# Tuning a minibinder against bacterial adenylate kinase

The target is a bacterial adenylate kinase.

Target sequence: MRLILLGPPGAGKGTQAKILVEAYGIPQLSTGDILRSAIAAKTPLGLEAKAIVDRGDLVSDAIVNGIVSERLDAEDCKPGFILDGFPRTIAQAEALDQMLIDKGVNLDAVVEIKADADELVRRVIQRSKESGGARADDNEEVLRKRLDIYKEQTAPLVAYYSDKGLLKAVDGMEPVEKVTASIKSAIEG

Starting binder: QKLSSREIARRFERFFEENSDEDEEEDDEEVEMIFYYFLAEYSELGITPEQVSKLLILVIVRILR

The two are predicted to dock like this:
């Protein structure tokens, strides 16, 4: 089972990933963890990425893609994986497609965990009141702009996988168990 | 108006410290959430959609190291 999870922060993406890890026996792979692990292991690409990040420079797609490709070769990825935070661009999505072709495997689905903006804003505002929240968290207009920016950033990726017939959308605002059931129904068909 | 990736990362790191919750575990999702707040708050910095994904990777790795 080979999945990509899409969804805004706070929509329950991490909760669903954990449940799917247990259900399918596959690792969750966040881009940050993959890069940090390569850096910690001092692989050639990890050392190159570390030098770039330490300077405050942007890591090239070639380096990121190489580190991801190495991670997908690990033994724990043989039954599959859940990608979270990669790909983020069309170029990375095309590179992932080629990686999977070269490895002789396919994506099973790209799961979009959709969020209702009004509900997500309400949840974040309530959490902020309980914790004494930061200025940015207290401004409804800023929270809505944040969600708009997320949607703008992800729209090309959503279109890309929709055009390939891989995109499966679920309602992230439902109870956790119902969201999980919707995801399993969408990916198992 | 065209700040380098290093200058943007430094500004975001200060913004993150001012806006992160001490009680929460810091992970990629929290950094990403606050990064979208930063983009909304400082839209005048002219950060393009093409830069967003690469800057996010930069700041995630630098903050959560």

All structures here are computed, and each mutation's effect is inferred from the predicted interface rather than measured.

## Contacts along helices 2 and 3

Problem: Binder E29, in helix 2, rests on target P9 and hydrogen-bonds to the backbone of target G10, while P49, in helix 3, grazes target E152 and Q153. What does E29->M/P49->T do?

Solution: The modelled interface deteriorates, so the starting design stays. M29 lies against target K13, T49 only brushes target Q153, and binder Y36 loses target P9. Methionine cannot replace glutamate's hydrogen bond, which may explain the decline.

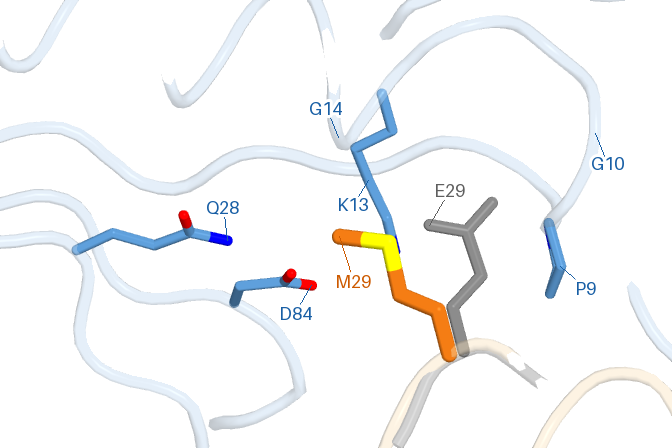
E29->M near target P9, G10 and K13, with the old side chain gray, the new one orange and target residues blue. The close-ups each come from a single predicted structure, whose polar contacts are dashed; only those that persist from model to model count as bonds in the text.

Problem: Binder E32 (helix 2) touches target P9 and forms a salt bridge with target R88; I60 (helix 3) skims target G32 and R36. How does E32->Y/I60->D fare?

Solution: Predicted affinity falls sharply, and the binder can no longer be placed with confidence. Losing the charge that pairs with target R88 is a plausible cause, though there are no reliable contacts to check.

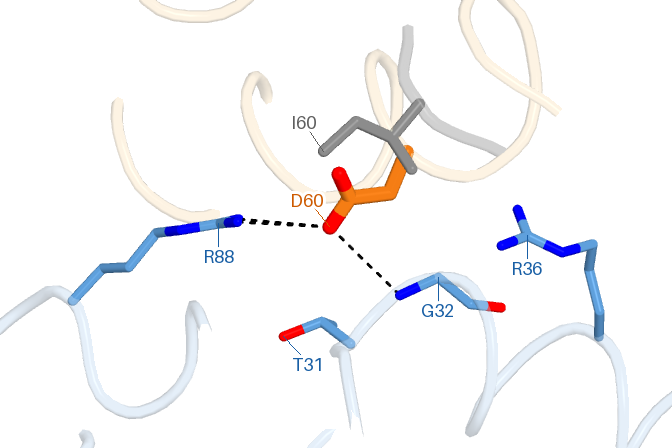
I60->D beside target T31, G32, R36 and R88.

Problem: In helix 3, binder K54 leans on target L58, and R62 contacts target V53 and hydrogen-bonds to the backbone of target V53 and D54. What follows from K54->M/R62->Y?

Solution: The pair is computed to be highly unfavorable, leaving the binding mode uncertain. Tyrosine probably cannot reproduce arginine's multiple hydrogen bonds, but M54 could also contribute.

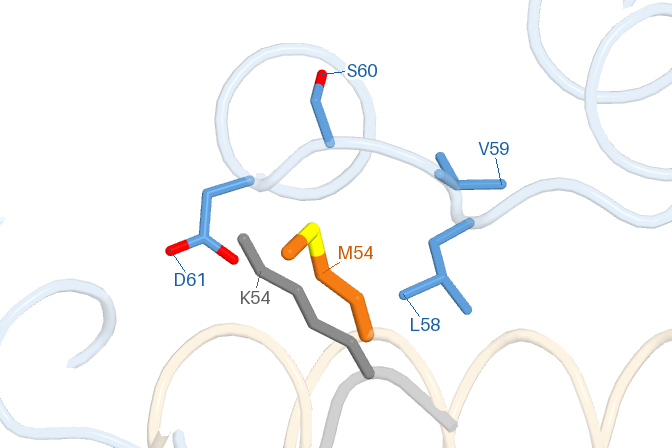
K54->M with target L58, V59, S60 and D61.

Problem: Binder E30, in helix 2, has no consistent target partner, and K54 lies against target L58. What happens with E30->Y/K54->A?

Solution: The modelled interface improves, making this the best design so far. Y30 still has no regular partner, and A54 keeps the contact with target L58. Binder R6 gains a salt bridge with target D57, and E29 a hydrogen bond to the backbone of target G14. Compact, helix-friendly alanine may help the binder settle, although neither mutation is tested alone.

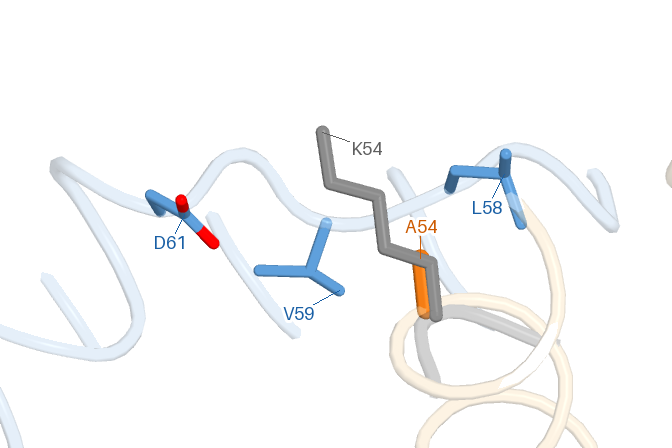
K54->A with target L58, V59 and D61.

Problem: Binder S53 (helix 3) sits against target R88, and the terminal R65 forms a salt bridge with target D54. Does S53->A/R65->Q make a difference?

Solution: Predicted binding is essentially unchanged, and the variant is not kept. A53 still meets target R88, Q65 only grazes target R36, K50 and D54, and binder M33 loses target R146. The terminal salt bridge seems dispensable, perhaps because chain ends are mobile and exposed to water.

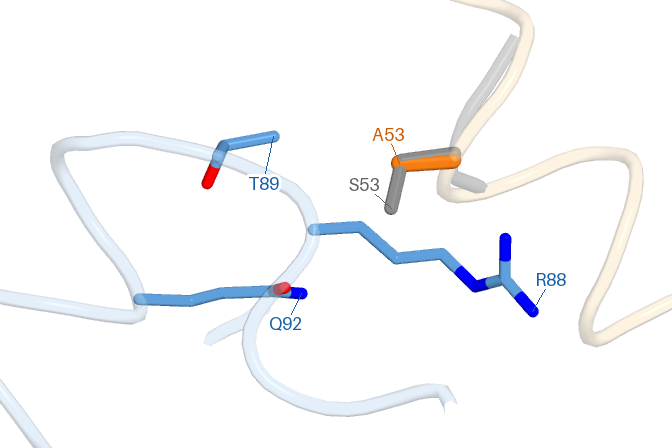
S53->A near target R88, T89 and Q92.

## Helix 1 and the flanking contacts

Problem: Binder R6, in helix 1, touches target G56, hydrogen-bonds to the backbone of target R55 and G56, and pairs with target D57. L39, in helix 2, rests on target I149. What is the effect of R6->M/L39->N?

Solution: Predicted binding is greatly reduced. M6 lies against target R55 and G56 and keeps the backbone bond to the latter, but loses the salt bridge. N39 hardly reaches target I149, binder Y36 loses that residue too, and binder L58 parts from target D57. Polar asparagine probably disrupts a hydrophobic patch, though M6 may share the cost.

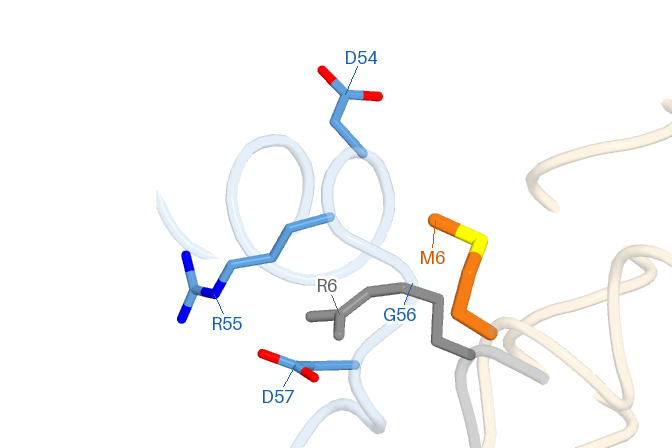
R6->M beside target D54, R55, G56 and D57.

Problem: Binder F15 (helix 1) brushes target A136, and L64 (helix 3) lies along target R36. How does the complex respond to F15->D/L64->K?

Solution: The modelled interface deteriorates badly. D15 makes no lasting contact, while K64 puts a positive charge beside target R36. Binder I60 gains a backbone hydrogen bond to that arginine, but binder D28 loses its bond to target G32. Repulsion is a likely factor, and losing phenylalanine could also loosen the binder's fold.

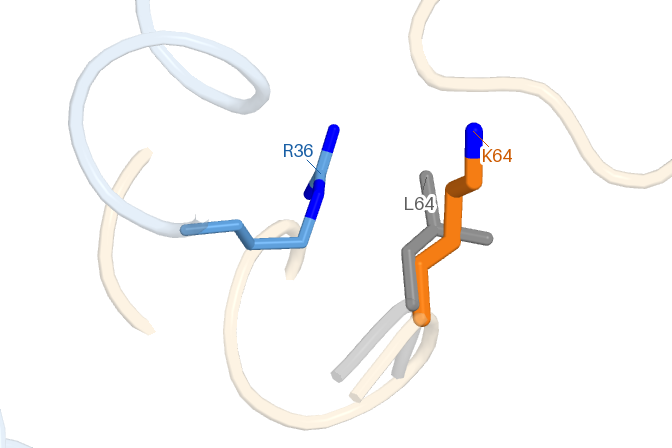
L64->K next to target R36.

## The acidic stretch and helix 2

Problem: Binder E24, in a loop, only skims target R127, while E32 contacts target P9 and R88. What comes of E24->F/E32->D?

Solution: Predicted affinity drops steeply. F24 finds no stable partner, and D32 keeps the salt bridge with target R88 but no longer reaches target P9. The links from binder E29 to target G10 and binder R6 to target D57 also disappear. Shorter aspartate may pull the helix out of position to make its bridge, though F24 cannot be ruled out.

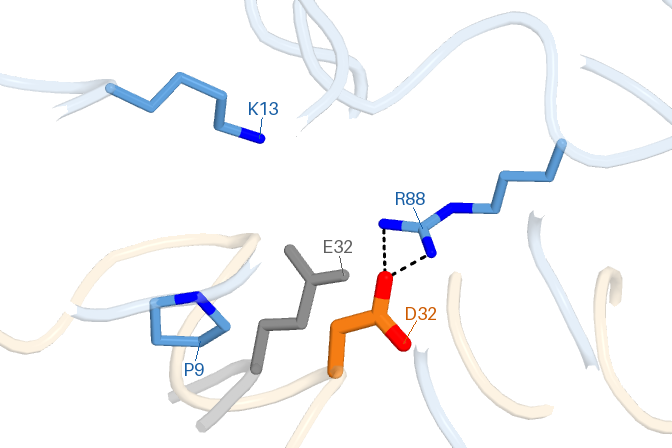
E32->D with target P9, K13 and R88.

Problem: Binder E32 pairs with target R88, and Y37, further along helix 2, rests on target V142. Where does E32->R/Y37->F lead?

Solution: This variant is computed to be strongly unfavorable, and no trustworthy arrangement of the complex emerges. R32 would face another arginine, so repulsion seems a likelier cause than the missing hydroxyl at position 37.

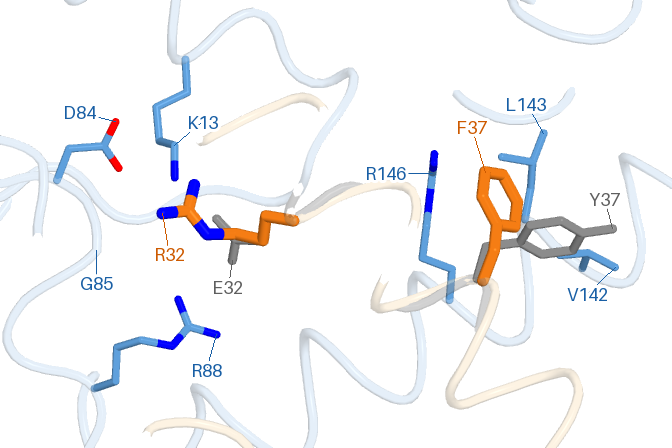
E32->R/Y37->F among target residues including K13, R88, V142 and R146.

Problem: Binder D28, in helix 2, hydrogen-bonds to target S30 and the backbone of target G32, and forms a salt bridge with target R36 despite lying near target D33. Binder A54 touches target L58. What does D28->W/A54->L bring?

Solution: Predicted binding is much reduced. The binder adopts a different pose, with W28 against target R88 and L54 against target G56. Tryptophan cannot recreate aspartate's polar network, and the bulk of either new side chain may force the shift.

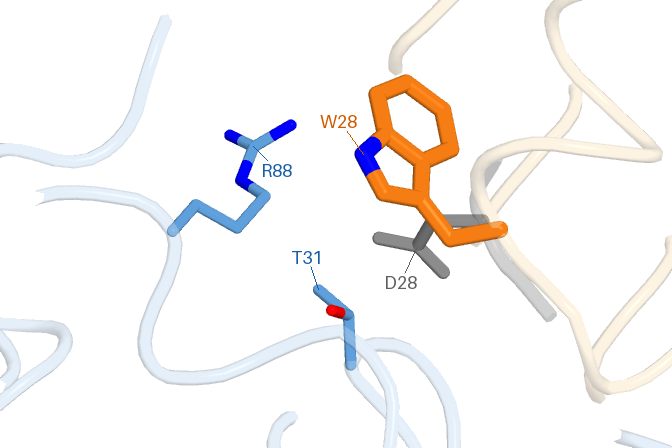
D28->W near target T31 and R88, with the old binder laid onto the new pose.

Problem: Binder M33 (helix 2) contacts target P9 and R146, and L56 (helix 3) lies against target R88. How does M33->Q/L56->N turn out?

Solution: Predicted affinity falls. Q33 keeps only target P9, and N56 scarcely reaches target R88. Binder E25 gains a salt bridge with target K18, but binder E29 and E32 both lose target P9, and E29 its bond to target G10. Amides seem to fit less well than nonpolar groups against these arginines, whose stems are hydrocarbon.

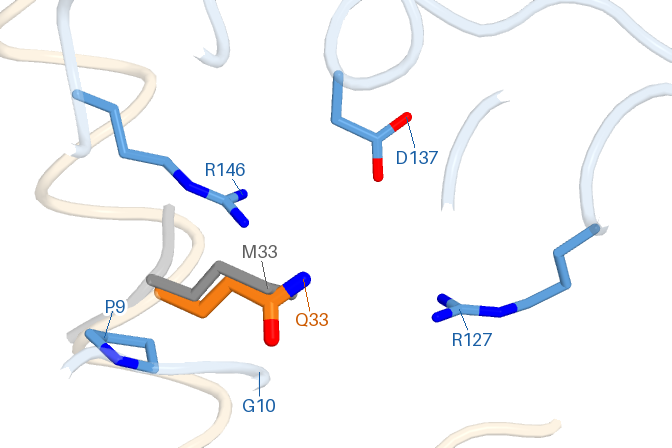
M33->Q among target P9, G10, R127, D137 and R146.

Problem: Binder Y37 touches target V142, and S53 touches target R88. What is the result of Y37->D/S53->A?

Solution: Predicted binding is improved, and this becomes the best design so far, retaining Y30 and A54. D37 forms a salt bridge with target R146, and A53 stays against target R88. Binder R6 loses target D57 and binder E32 loses target P9, so neither contact seems essential. Since S53->A appeared in an earlier neutral variant, the new charge pair is the likelier source of the gain, though it is not isolated.

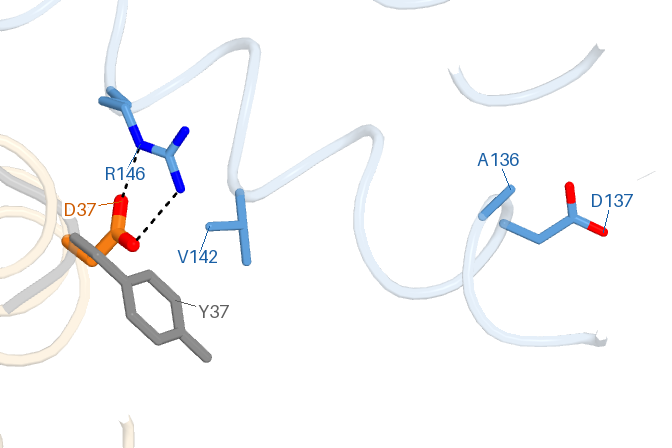
Y37->D with target A136, D137, V142 and R146.

## The target's G56 loop and the edges of helix 3

Problem: Binder R6 now rests on target G56 and shares a backbone hydrogen bond with it, while I60 grazes target G32 and R36. What changes with R6->K/I60->T?

Solution: Predicted affinity holds about level, so the best design so far stands. K6 preserves both contacts, and T60 makes a backbone hydrogen bond with target R36. Binder D28 adds contacts with target G32 and D33, and binder E32 regains target P9. Evidently, extra contacts need not add up to a predicted gain.

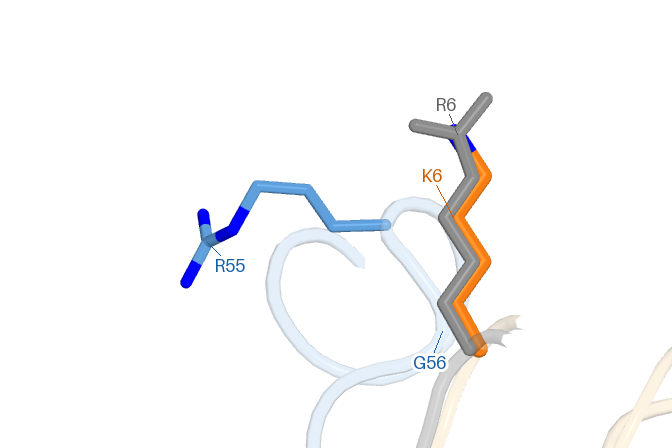
R6->K beside target R55 and G56.

Problem: Binder V52, in helix 3, sits against target Q153, and R65 pairs with target D54. How does V52->K/R65->Q compare?

Solution: The combination is computed to be unfavorable. K52 still meets target Q153, while Q65 merely brushes target R36. Binder R6 regains target D57 but approaches the positive target R55 and loses its backbone bond to target G56. R65->Q was tolerated earlier, so suspicion falls on K52.

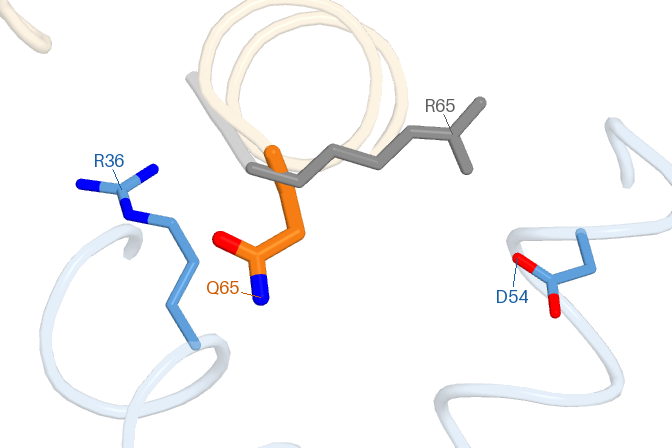
R65->Q near target R36 and D54.

Problem: Binder R6 contacts target G56, and S20, in a loop, has no regular target partner. What does R6->K/S20->R yield?

Solution: The modelled interface is much the same, and the variant is set aside. K6 again keeps its contacts with target G56, probably because a backbone bond does not need arginine. R20 stays clear of the target.

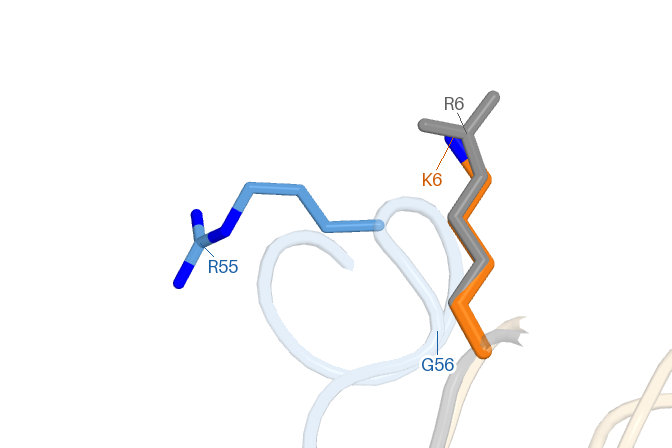
R6->K with target R55 and G56.

Problem: Binder V52 touches target Q153, and I60 skims target G32 and R36. What happens under V52->K/I60->T?

Solution: Predicted binding is reduced. K52 remains against target Q153, and T60 again makes its backbone bond with target R36. Binder R6 moves toward target R55 and D57, and binder L58 loses target L58. Both variants containing K52 decline, while their other mutations were tolerated elsewhere, which implicates the lysine; its own contacts do not show why.

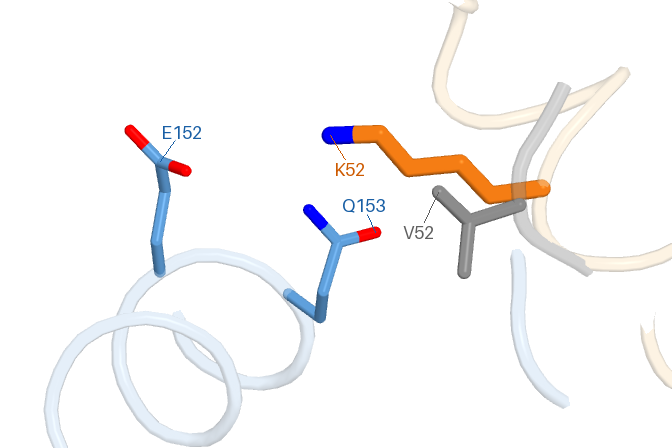
V52->K beside target E152 and Q153.

## What this target wants from a binder

The best design overall carries E30->Y/Y37->D/S53->A/K54->A. Its interface is confidently modelled, and its predicted binding is greatly improved over the start.

Final binder: QKLSSREIARRFERFFEENSDEDEEEDDEYVEMIFYDFLAEYSELGITPEQVAALLILVIVRILR

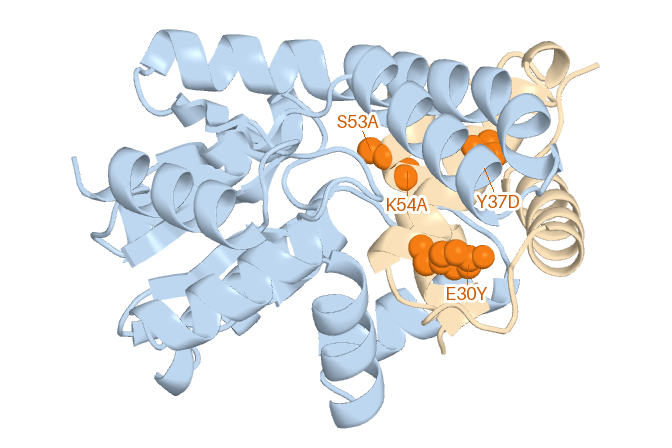
The whole final complex, with the target pale blue, the binder pale orange and side chains that differ from the start as orange spheres.

The predictions favor acidic binder residues facing the target's arginines: D28 at R36, E32 at R88 and D37 at R146. They also favor binder E29 for hydrogen bonds to the backbone of target G10 and G14, and binder R62 for bonds to that of target V53 and D54.

Nonpolar side chains appear to carry the rest. Binder M33, Y36 and L39 cover target P9, R146 and I149, while binder V52, L56 and L64 meet target Q153, R88 and R36. Binder I57, L58 and V61, never varied, lie against target T31, L35 and V53. Alanine suits binder positions 53 and 54, and there seems to be latitude for lysine at 6, arginine at 20, threonine at 60 and glutamine at 65.

Because mutations came in pairs, single-position lessons remain inferences. With that caveat, the predictions argue against positive charge at binder positions 32, 52 and 64, shortening E32, bulk at 28, and polar amides in place of M33, L39 or L56.